# Mutations in an antibody Fv against a bacterial DUF86 protein

The target was a bacterial DUF86 domain-containing protein. The site faced by the antibody Fv was mostly helical, with acidic side chains set among aliphatic and aromatic ones.

Target sequence: MSNEELESFEALTGRFARLSDIIIQKVLRYFDVLDLEDTGTVRDRINRAEKKGVIETAEDFIQIRLLRNEIAHEYKSDTIYAIFESVLELTPILLKSIEKIISYSTRYTDPI

Starting Fv: VH: EVQLQQSGPVLVKPGASVKISCKASGYDLTLSTIHWVRQSNGKSLEWIGRILNIIGAKSYKHNFKDKASLTVDKSSSTAYMELHSLTSEDSAVYYCARMFFSYWGQGTTLTVSS VL: QAVVTQESALTTSPGETVTLTCRSSTGAVGIGILANWVQEKPDHLFTGLIAGTTLRLPGVPARFSGSLIGDKAALTITGAQTEDEAIYFCALVIGTLYVFGGGTKLTVL

The two are predicted to dock like this:
Amino acid sequence: MSNEELESFEALTGRFARLSDIIIQKVLRYFDVLDLEDTGTVRDRINRAEKKGVIETAEDFIQIRLLRNEIAHEYKSDTIYAIFESVLELTPILLKSIEKIISYSTRYTDPI
Amino acid sequence: EVQLQQSGPVLVKPGASVKISCKASGYDLTLSTIHWVRQSNGKSLEWIGRILNIIGAKSYKHNFKDKASLTVDKSSSTAYMELHSLTSEDSAVYYCARMFFSYWGQGTTLTVSS
Amino acid sequence: QAVVTQESALTTSPGETVTLTCRSSTGAVGIGILANWVQEKPDHLFTGLIAGTTLRLPGVPARFSGSLIGDKAALTITGAQTEDEAIYFCALVIGTLYVFGGGTKLTVL
């Protein structure tokens, strides 16, 4: 495996992990606070986000969260390809949520 | 060396179920994805599903979600696909493939005689 | 219910550059839809070439490259060789679902 390929894998997996944390741990939590629904587990937060239309499918985001947790463990050369395939599958789902997040957020900032 | 060894050819009657095995060697199956694909009579490849071992998730093509069941036995380093309610239209060569379709098993010929 | 479309056949010569394409009926290949390329040689010898639209898999010759051309995935063979005569399938990834194209038969004369 080339050093260039390994650097690309690490860069993508790192960005995936950071973005998933920002969305799930910060943005979705903040929406729950603003909506007066700020209790329960991360799974409850994801389920609420689906009901709000902020994410398309709760199960996909549960997979994103599980993969983010695996990224935090460790990398070995043989393991990184399995993580990378999963990151490639889930990244578009994660990015699509950004459009929905922006749309949902206008309810808090729109002037009358 | 990475190898995927599949179980041998199968001949069954309509309505039967079969279980095809895919034994991995040369890498850690528990940290990889296994895809299942079929090819019938020189037609294009048809993706059936995959099992994503690192997070324990499965995905199936819509027409296979009631037809196929994917499992992995980590202790024997073997992936399995069980196919249910077989018809003659399920006759094909079935392959397992490692993540990214990088390496493929030798194929398992399934014949469903009507 | 995506339909994945590839050229049915292409002919090239040794040393030439040839490009195969892969298109989805439901959207553009890019951020939301990723492409895998697979080579089938005689006697059903399948090998992965490209993942994530552009990533060459380990052990794949450098003459193979993946790219985007407009809204299509493309597999380019720069300096085709006679052993590249094969059937080339693309598989598009939409969410967690994969859809194979019909395959392109590449003849190298």

All structures and binding effects described here were inferred by computation, not observed in experiments. Residues are numbered sequentially along each chain, and those without a heavy-chain or light-chain label belong to the target.

In the starting model, heavy-chain Thr33, His35 and the backbone of heavy-chain Phe100 hydrogen-bonded to target Glu85, while heavy-chain Arg50 and light-chain Tyr98 engaged target Glu89. Nonpolar contacts made up the rest. Each mutant was built from and compared with the template, meaning the best design up to that point.

## Heavy-chain R50Y

Predicted affinity was far lower with heavy-chain R50Y. In the template, this CDR-H2 arginine formed a salt bridge with target Glu89. Tyrosine has no positive charge and puts a rigid ring in place of a flexible chain, so losing the ion pair was a likely cause. The mutant could not be placed reliably on the target, and arginine was retained.

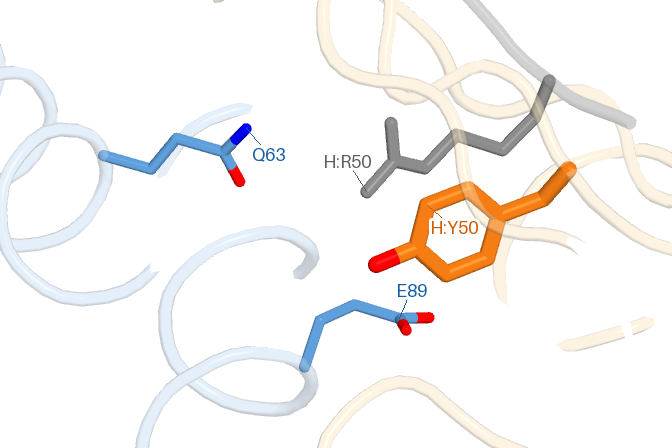
Heavy-chain R50Y near target Gln63 and Glu89, with the old side chain in gray, the new one in orange and target residues in blue. These views use one predicted model apiece and draw its polar contacts as dashes; the text counts only contacts that most of the models share.

## Heavy-chain T33N

Heavy-chain T33N gave a better predicted binder. Threonine at this CDR-H1 position had touched and hydrogen-bonded to target Glu85. Asparagine kept that bond, added others to Ser86 and the backbone of Ala82, and rested against Ala82. Light-chain Val93 also gained contact with target Glu89. The amide reaches farther than threonine's hydroxyl, which may have suited this polar patch. The mutant became the template.

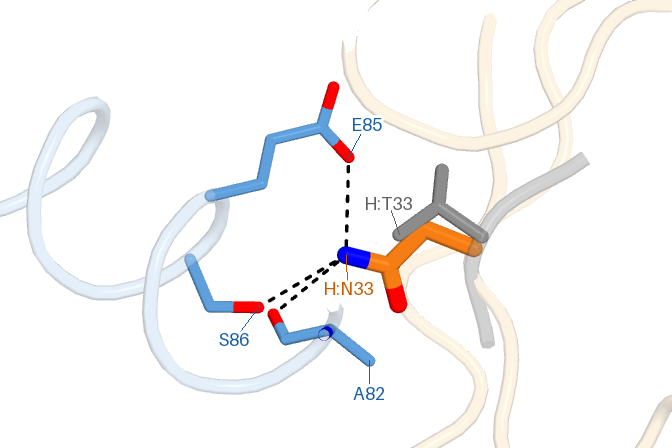
Heavy-chain T33N with target Ala82, Glu85 and Ser86.

## Heavy-chain N33V + M99N

Computed binding was essentially unchanged by heavy-chain N33V + M99N. Valine lay against target Ala82 and Glu85 without the hydrogen bonds of heavy-chain Asn33. In CDR-H3, the new asparagine kept methionine's contacts with target Tyr81 and Ala82 but not Glu85.

Elsewhere, light-chain Tyr98 gained a hydrogen bond to target Glu85 and heavy-chain Leu31 met target Thr79, while light-chain Val93 left target Glu89. Gains may have offset losses, and the bonds from heavy-chain Asn33 were evidently dispensable in this combination. Neither mutation was kept.

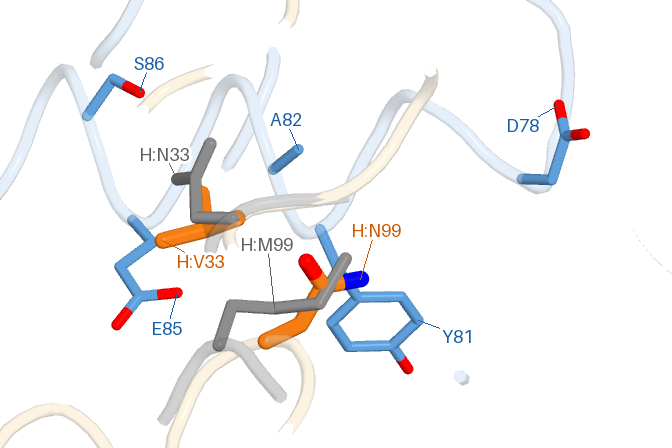
Heavy-chain N33V + M99N with target Asp78, Tyr81, Ala82, Glu85 and Ser86.

## Heavy-chain I55M + light-chain I31W

The heavy-chain I55M + light-chain I31W mutant was a poorer predicted binder and was set aside. In CDR-H2, isoleucine had covered target Gln63, Leu66 and Leu67, whereas methionine reached only the leucines. The CDR-L1 tryptophan merely grazed target Leu95, and several other light-chain contacts shifted. A branched isoleucine may fit the helix around Gln63 better than a flexible methionine, although the effects of the two mutations could not be separated.

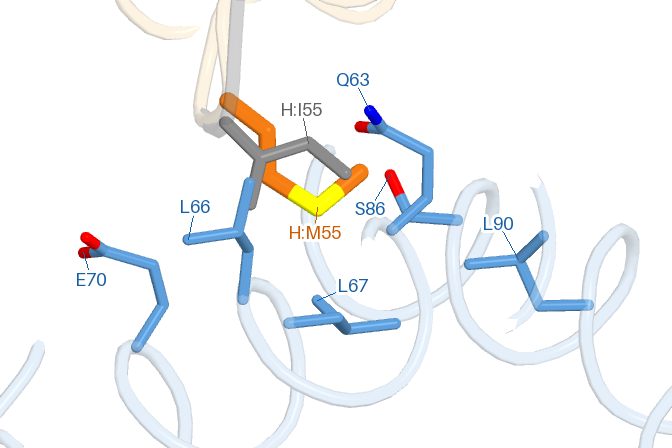
Heavy-chain I55M with target Gln63, Leu66, Leu67, Glu70, Ser86 and Leu90.

## Light-chain I31T

Light-chain I31T left predicted affinity about the same. Isoleucine had only brushed target Pro92 and Leu95, and the smaller, polar threonine brushed Pro92 alone. There was apparently little to lose at this edge of the interface, and the template stood.

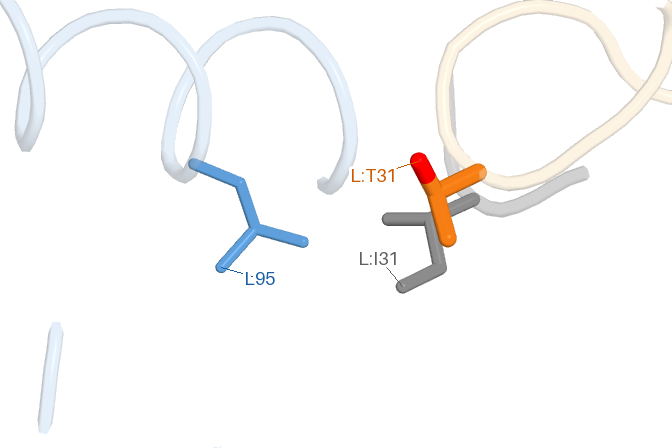
Light-chain I31T beside target Leu95.

## Heavy-chain L31Y

Computed binding held steady with heavy-chain L31Y. The CDR-H1 leucine had skimmed target Asp78, Thr79 and Ala82, while tyrosine settled more firmly against Thr79. Laying a ring on this small polar residue probably buried too little nonpolar surface to matter. Leucine stayed.

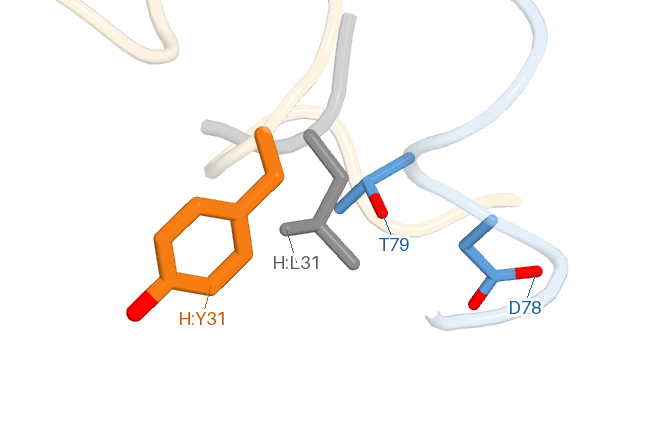
Heavy-chain L31Y with target Asp78 and Thr79.

## Heavy-chain N33W + light-chain P58L

Computed binding went down sharply with heavy-chain N33W + light-chain P58L. In the template, the asparagine hydrogen-bonded to target Ala82, Glu85 and Ser86, and the CDR-L2 proline lay against target Tyr81. The mutant gave no dependable model of the complex and was discarded.

Threonine, asparagine and valine had all been accommodated at heavy-chain position 33, so the bulk of tryptophan was a plausible cause. Replacing the conformationally restricted proline could also have disturbed its loop.

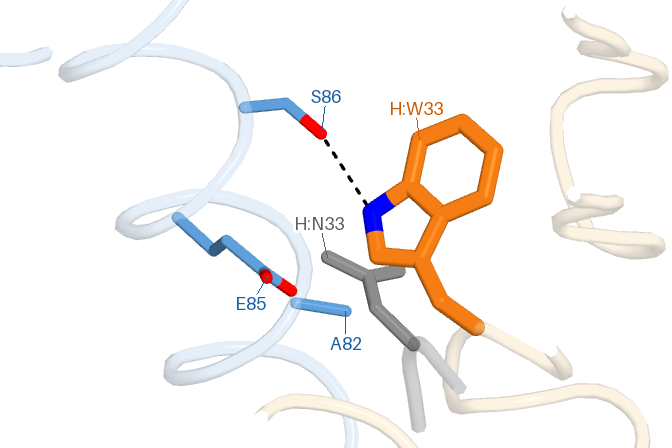
Heavy-chain N33W with target Ala82, Glu85 and Ser86.

## Heavy-chain I55L + M99I

Heavy-chain I55L + M99I lowered predicted affinity and was not carried forward. Leucine kept contact with target Leu66 and Leu67 but exchanged Gln63 for Glu70. The CDR-H3 isoleucine retained target Tyr81 and Glu85 and lost Ala82. Both replacements of heavy-chain Ile55 had thus given up target Gln63 in poorer predicted binders. This suggested that shape mattered there as well as hydrophobicity, though neither replacement was tested alone.

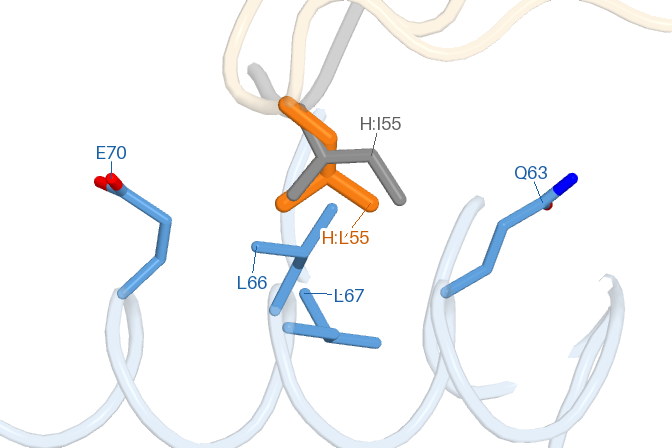
Heavy-chain I55L with target Gln63, Leu66, Leu67 and Glu70.

## Light-chain I31L

The light-chain I31L mutant was neither a better nor a poorer predicted binder. Leucine made fuller contact with target Leu95 than isoleucine had, while light-chain Val93 lost touch with target Glu89. Closer packing at this rim seemed to bring no net benefit, and the template was unchanged.

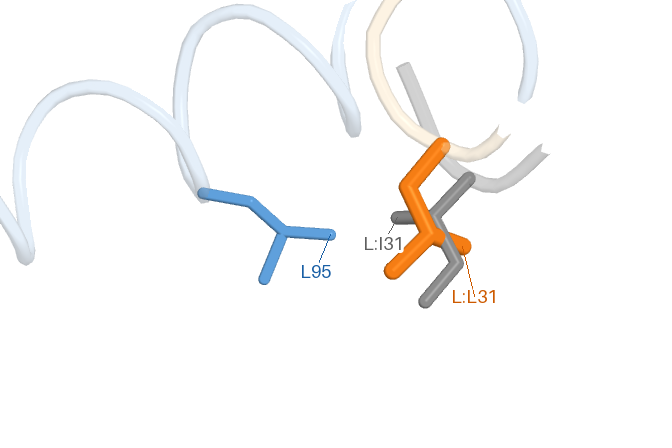
Light-chain I31L beside target Leu95.

## Heavy-chain S32Y + light-chain Y98N

Heavy-chain S32Y + light-chain Y98N produced a far poorer predicted binder, which was dropped. The template's CDR-L3 tyrosine had both pressed against target Glu89 and hydrogen-bonded to it, whereas the CDR-H1 serine had scarcely reached target Ala82. Asparagine may have been too short to engage Glu89, or the new heavy-chain ring may have crowded the interface. With no trustworthy placement of the mutant, both explanations remained open.

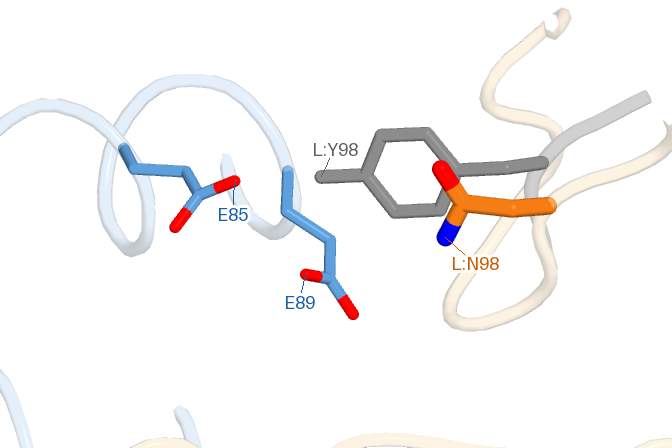
Light-chain Y98N with target Glu85 and Glu89.

## Heavy-chain M99G

Predicted affinity hardly moved with heavy-chain M99G. Methionine had lain across target Tyr81, Ala82 and Glu85, while glycine kept only a glancing contact with Glu85. Heavy-chain Leu31 gained target Thr79, and light-chain Val93 lost target Glu89. That the whole side chain could be removed suggested that methionine contributed little despite its contacts. The mutation was not adopted.

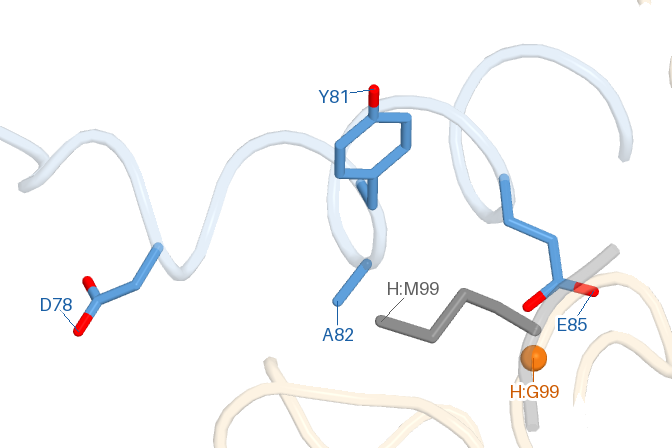
Heavy-chain M99G with target Asp78, Tyr81, Ala82 and Glu85.

## Light-chain T96K

Computed binding went up with light-chain T96K. Threonine in CDR-L3 had been only marginally in contact with target Asp60, Glu89, Leu90 and Ile93. Lysine formed a salt bridge with Asp60 and ran alongside Leu90 and Ile93, although light-chain Val93 lost its contact with target Glu89.

Lysine probably suited this spot because its hydrocarbon stem could cover nonpolar residues while its charged tip reached the carboxylate. This mutant, which also carried heavy-chain T33N, became the template.

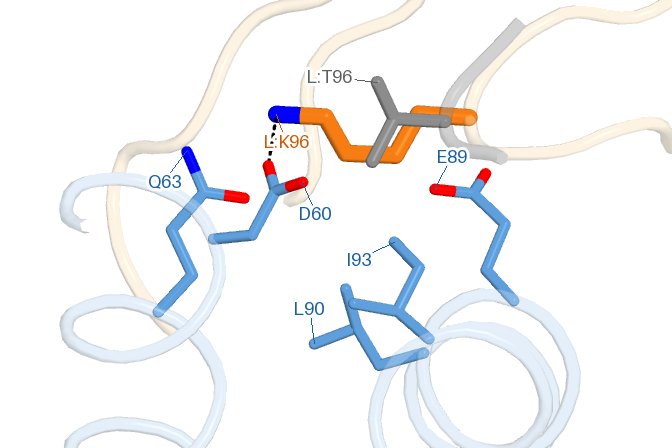
Light-chain T96K with target Asp60, Gln63, Glu89, Leu90 and Ile93.

## Heavy-chain M99H + light-chain L55V

Predicted affinity was higher with heavy-chain M99H + light-chain L55V. Histidine touched the same target residues as methionine, namely Tyr81, Ala82 and Glu85. In CDR-L2, leucine had contacted target Phe84, whereas the shorter valine met Glu5 and Phe9.

The gain could have come from a better fit near the target's N-terminus, from placing a polar ring beside Tyr81 and Glu85, or from both. Neither mutation could be credited alone, and both entered the template.

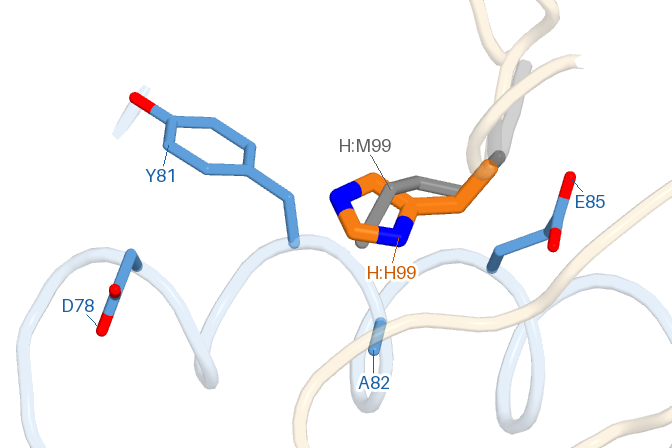
Heavy-chain M99H with target Asp78, Tyr81, Ala82 and Glu85.

## Heavy-chain L31H + F100R

With heavy-chain L31H + F100R, computed binding went down. The CDR-H3 phenylalanine had nestled among target Phe9, Tyr81, Phe84, Glu85 and Leu88. Arginine preserved only the Tyr81 contact and the backbone hydrogen bond to Glu85, and light-chain Pro58 lost target Tyr81. Histidine kept leucine's contact with target Thr79 and added Tyr75.

A charged side chain in a largely hydrophobic patch seemed the likelier cause, particularly as heavy-chain position 31 had already tolerated a ring. Both mutations were left behind.

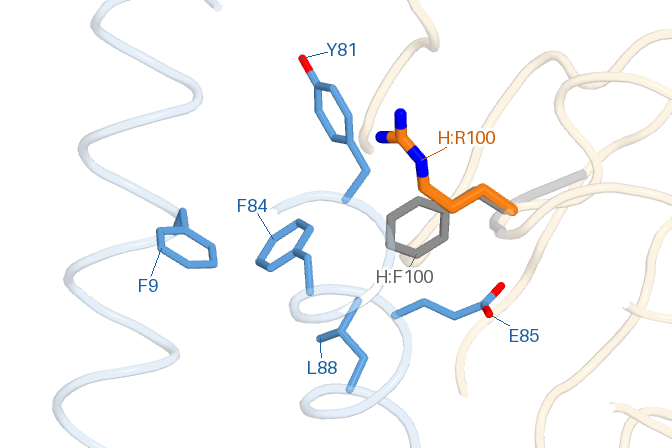
Heavy-chain F100R with target Phe9, Tyr81, Phe84, Glu85 and Leu88.

## Light-chain I31Q

Light-chain I31Q made no appreciable difference to computed binding. Glutamine had no persistent contact with the target, giving up isoleucine's faint contacts with Pro92 and Leu95. Like threonine and leucine before it, it pointed to a permissive position. Isoleucine was retained.

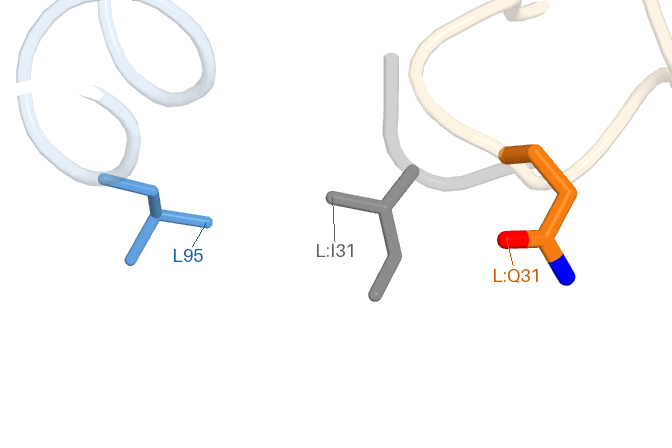
Light-chain I31Q beside target Leu95.

## Light-chain V55A

The light-chain V55A mutant roughly matched the template in predicted affinity and did not replace it. Valine had contacted target Glu5 and Phe9, while alanine contacted Met1 and Phe9. Either small nonpolar side chain appeared adequate here.

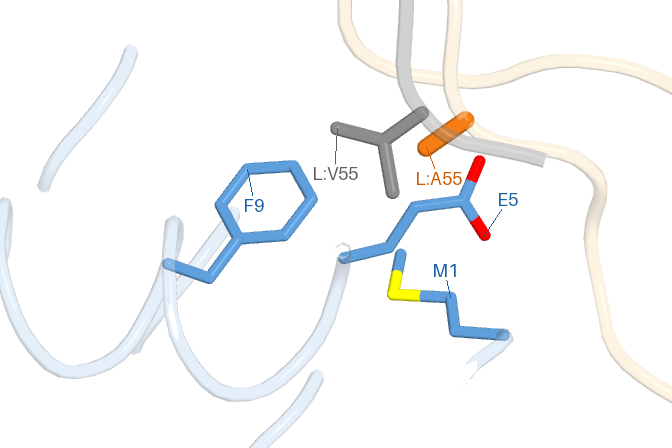
Light-chain V55A with target Met1, Glu5 and Phe9.

## Heavy-chain T33N + M99H with light-chain L55V + T96K

The best design overall carried heavy-chain T33N + M99H and light-chain L55V + T96K. It was a far better predicted binder than the starting Fv, and its interface was modelled with confidence.

Final Fv: VH: EVQLQQSGPVLVKPGASVKISCKASGYDLTLSNIHWVRQSNGKSLEWIGRILNIIGAKSYKHNFKDKASLTVDKSSSTAYMELHSLTSEDSAVYYCARHFFSYWGQGTTLTVSS VL: QAVVTQESALTTSPGETVTLTCRSSTGAVGIGILANWVQEKPDHLFTGLIAGTTVRLPGVPARFSGSLIGDKAALTITGAQTEDEAIYFCALVIGKLYVFGGGTKLTVL

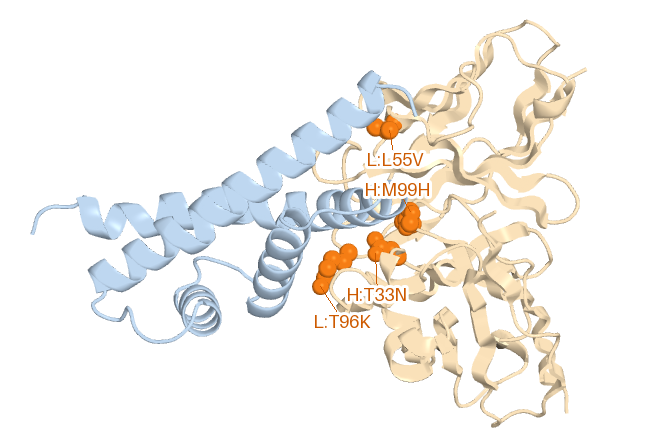
The whole final complex, with the target in pale blue, the Fv in pale orange and side chains that differ from the start as orange spheres.

## What the target wants from a binder

The predictions favored polar partners for the target's acidic residues. Heavy-chain Arg50 and light-chain Tyr98 held target Glu89, and light-chain Lys96 paired with target Asp60. Target Glu85 took hydrogen bonds from heavy-chain Asn33, heavy-chain His35 and the heavy-chain Phe100 backbone. Light-chain Arg56, which was never varied, formed a salt bridge with target Glu5 in the final model.

The nonpolar surfaces appeared best served by an aromatic ring at heavy-chain position 100 and isoleucine at heavy-chain position 55, although that evidence came from double mutants. Valine or alanine at light-chain position 55 was favored in combination with heavy-chain His99. Single mutations at position 31 of either chain offered no predicted gain.

The predictions argued most directly against replacing heavy-chain Arg50 with an uncharged ring. With less certainty about individual causes, they also disfavored bulk at heavy-chain positions 32 and 33, shortening light-chain Tyr98, replacing light-chain Pro58 and putting a charge at heavy-chain position 100.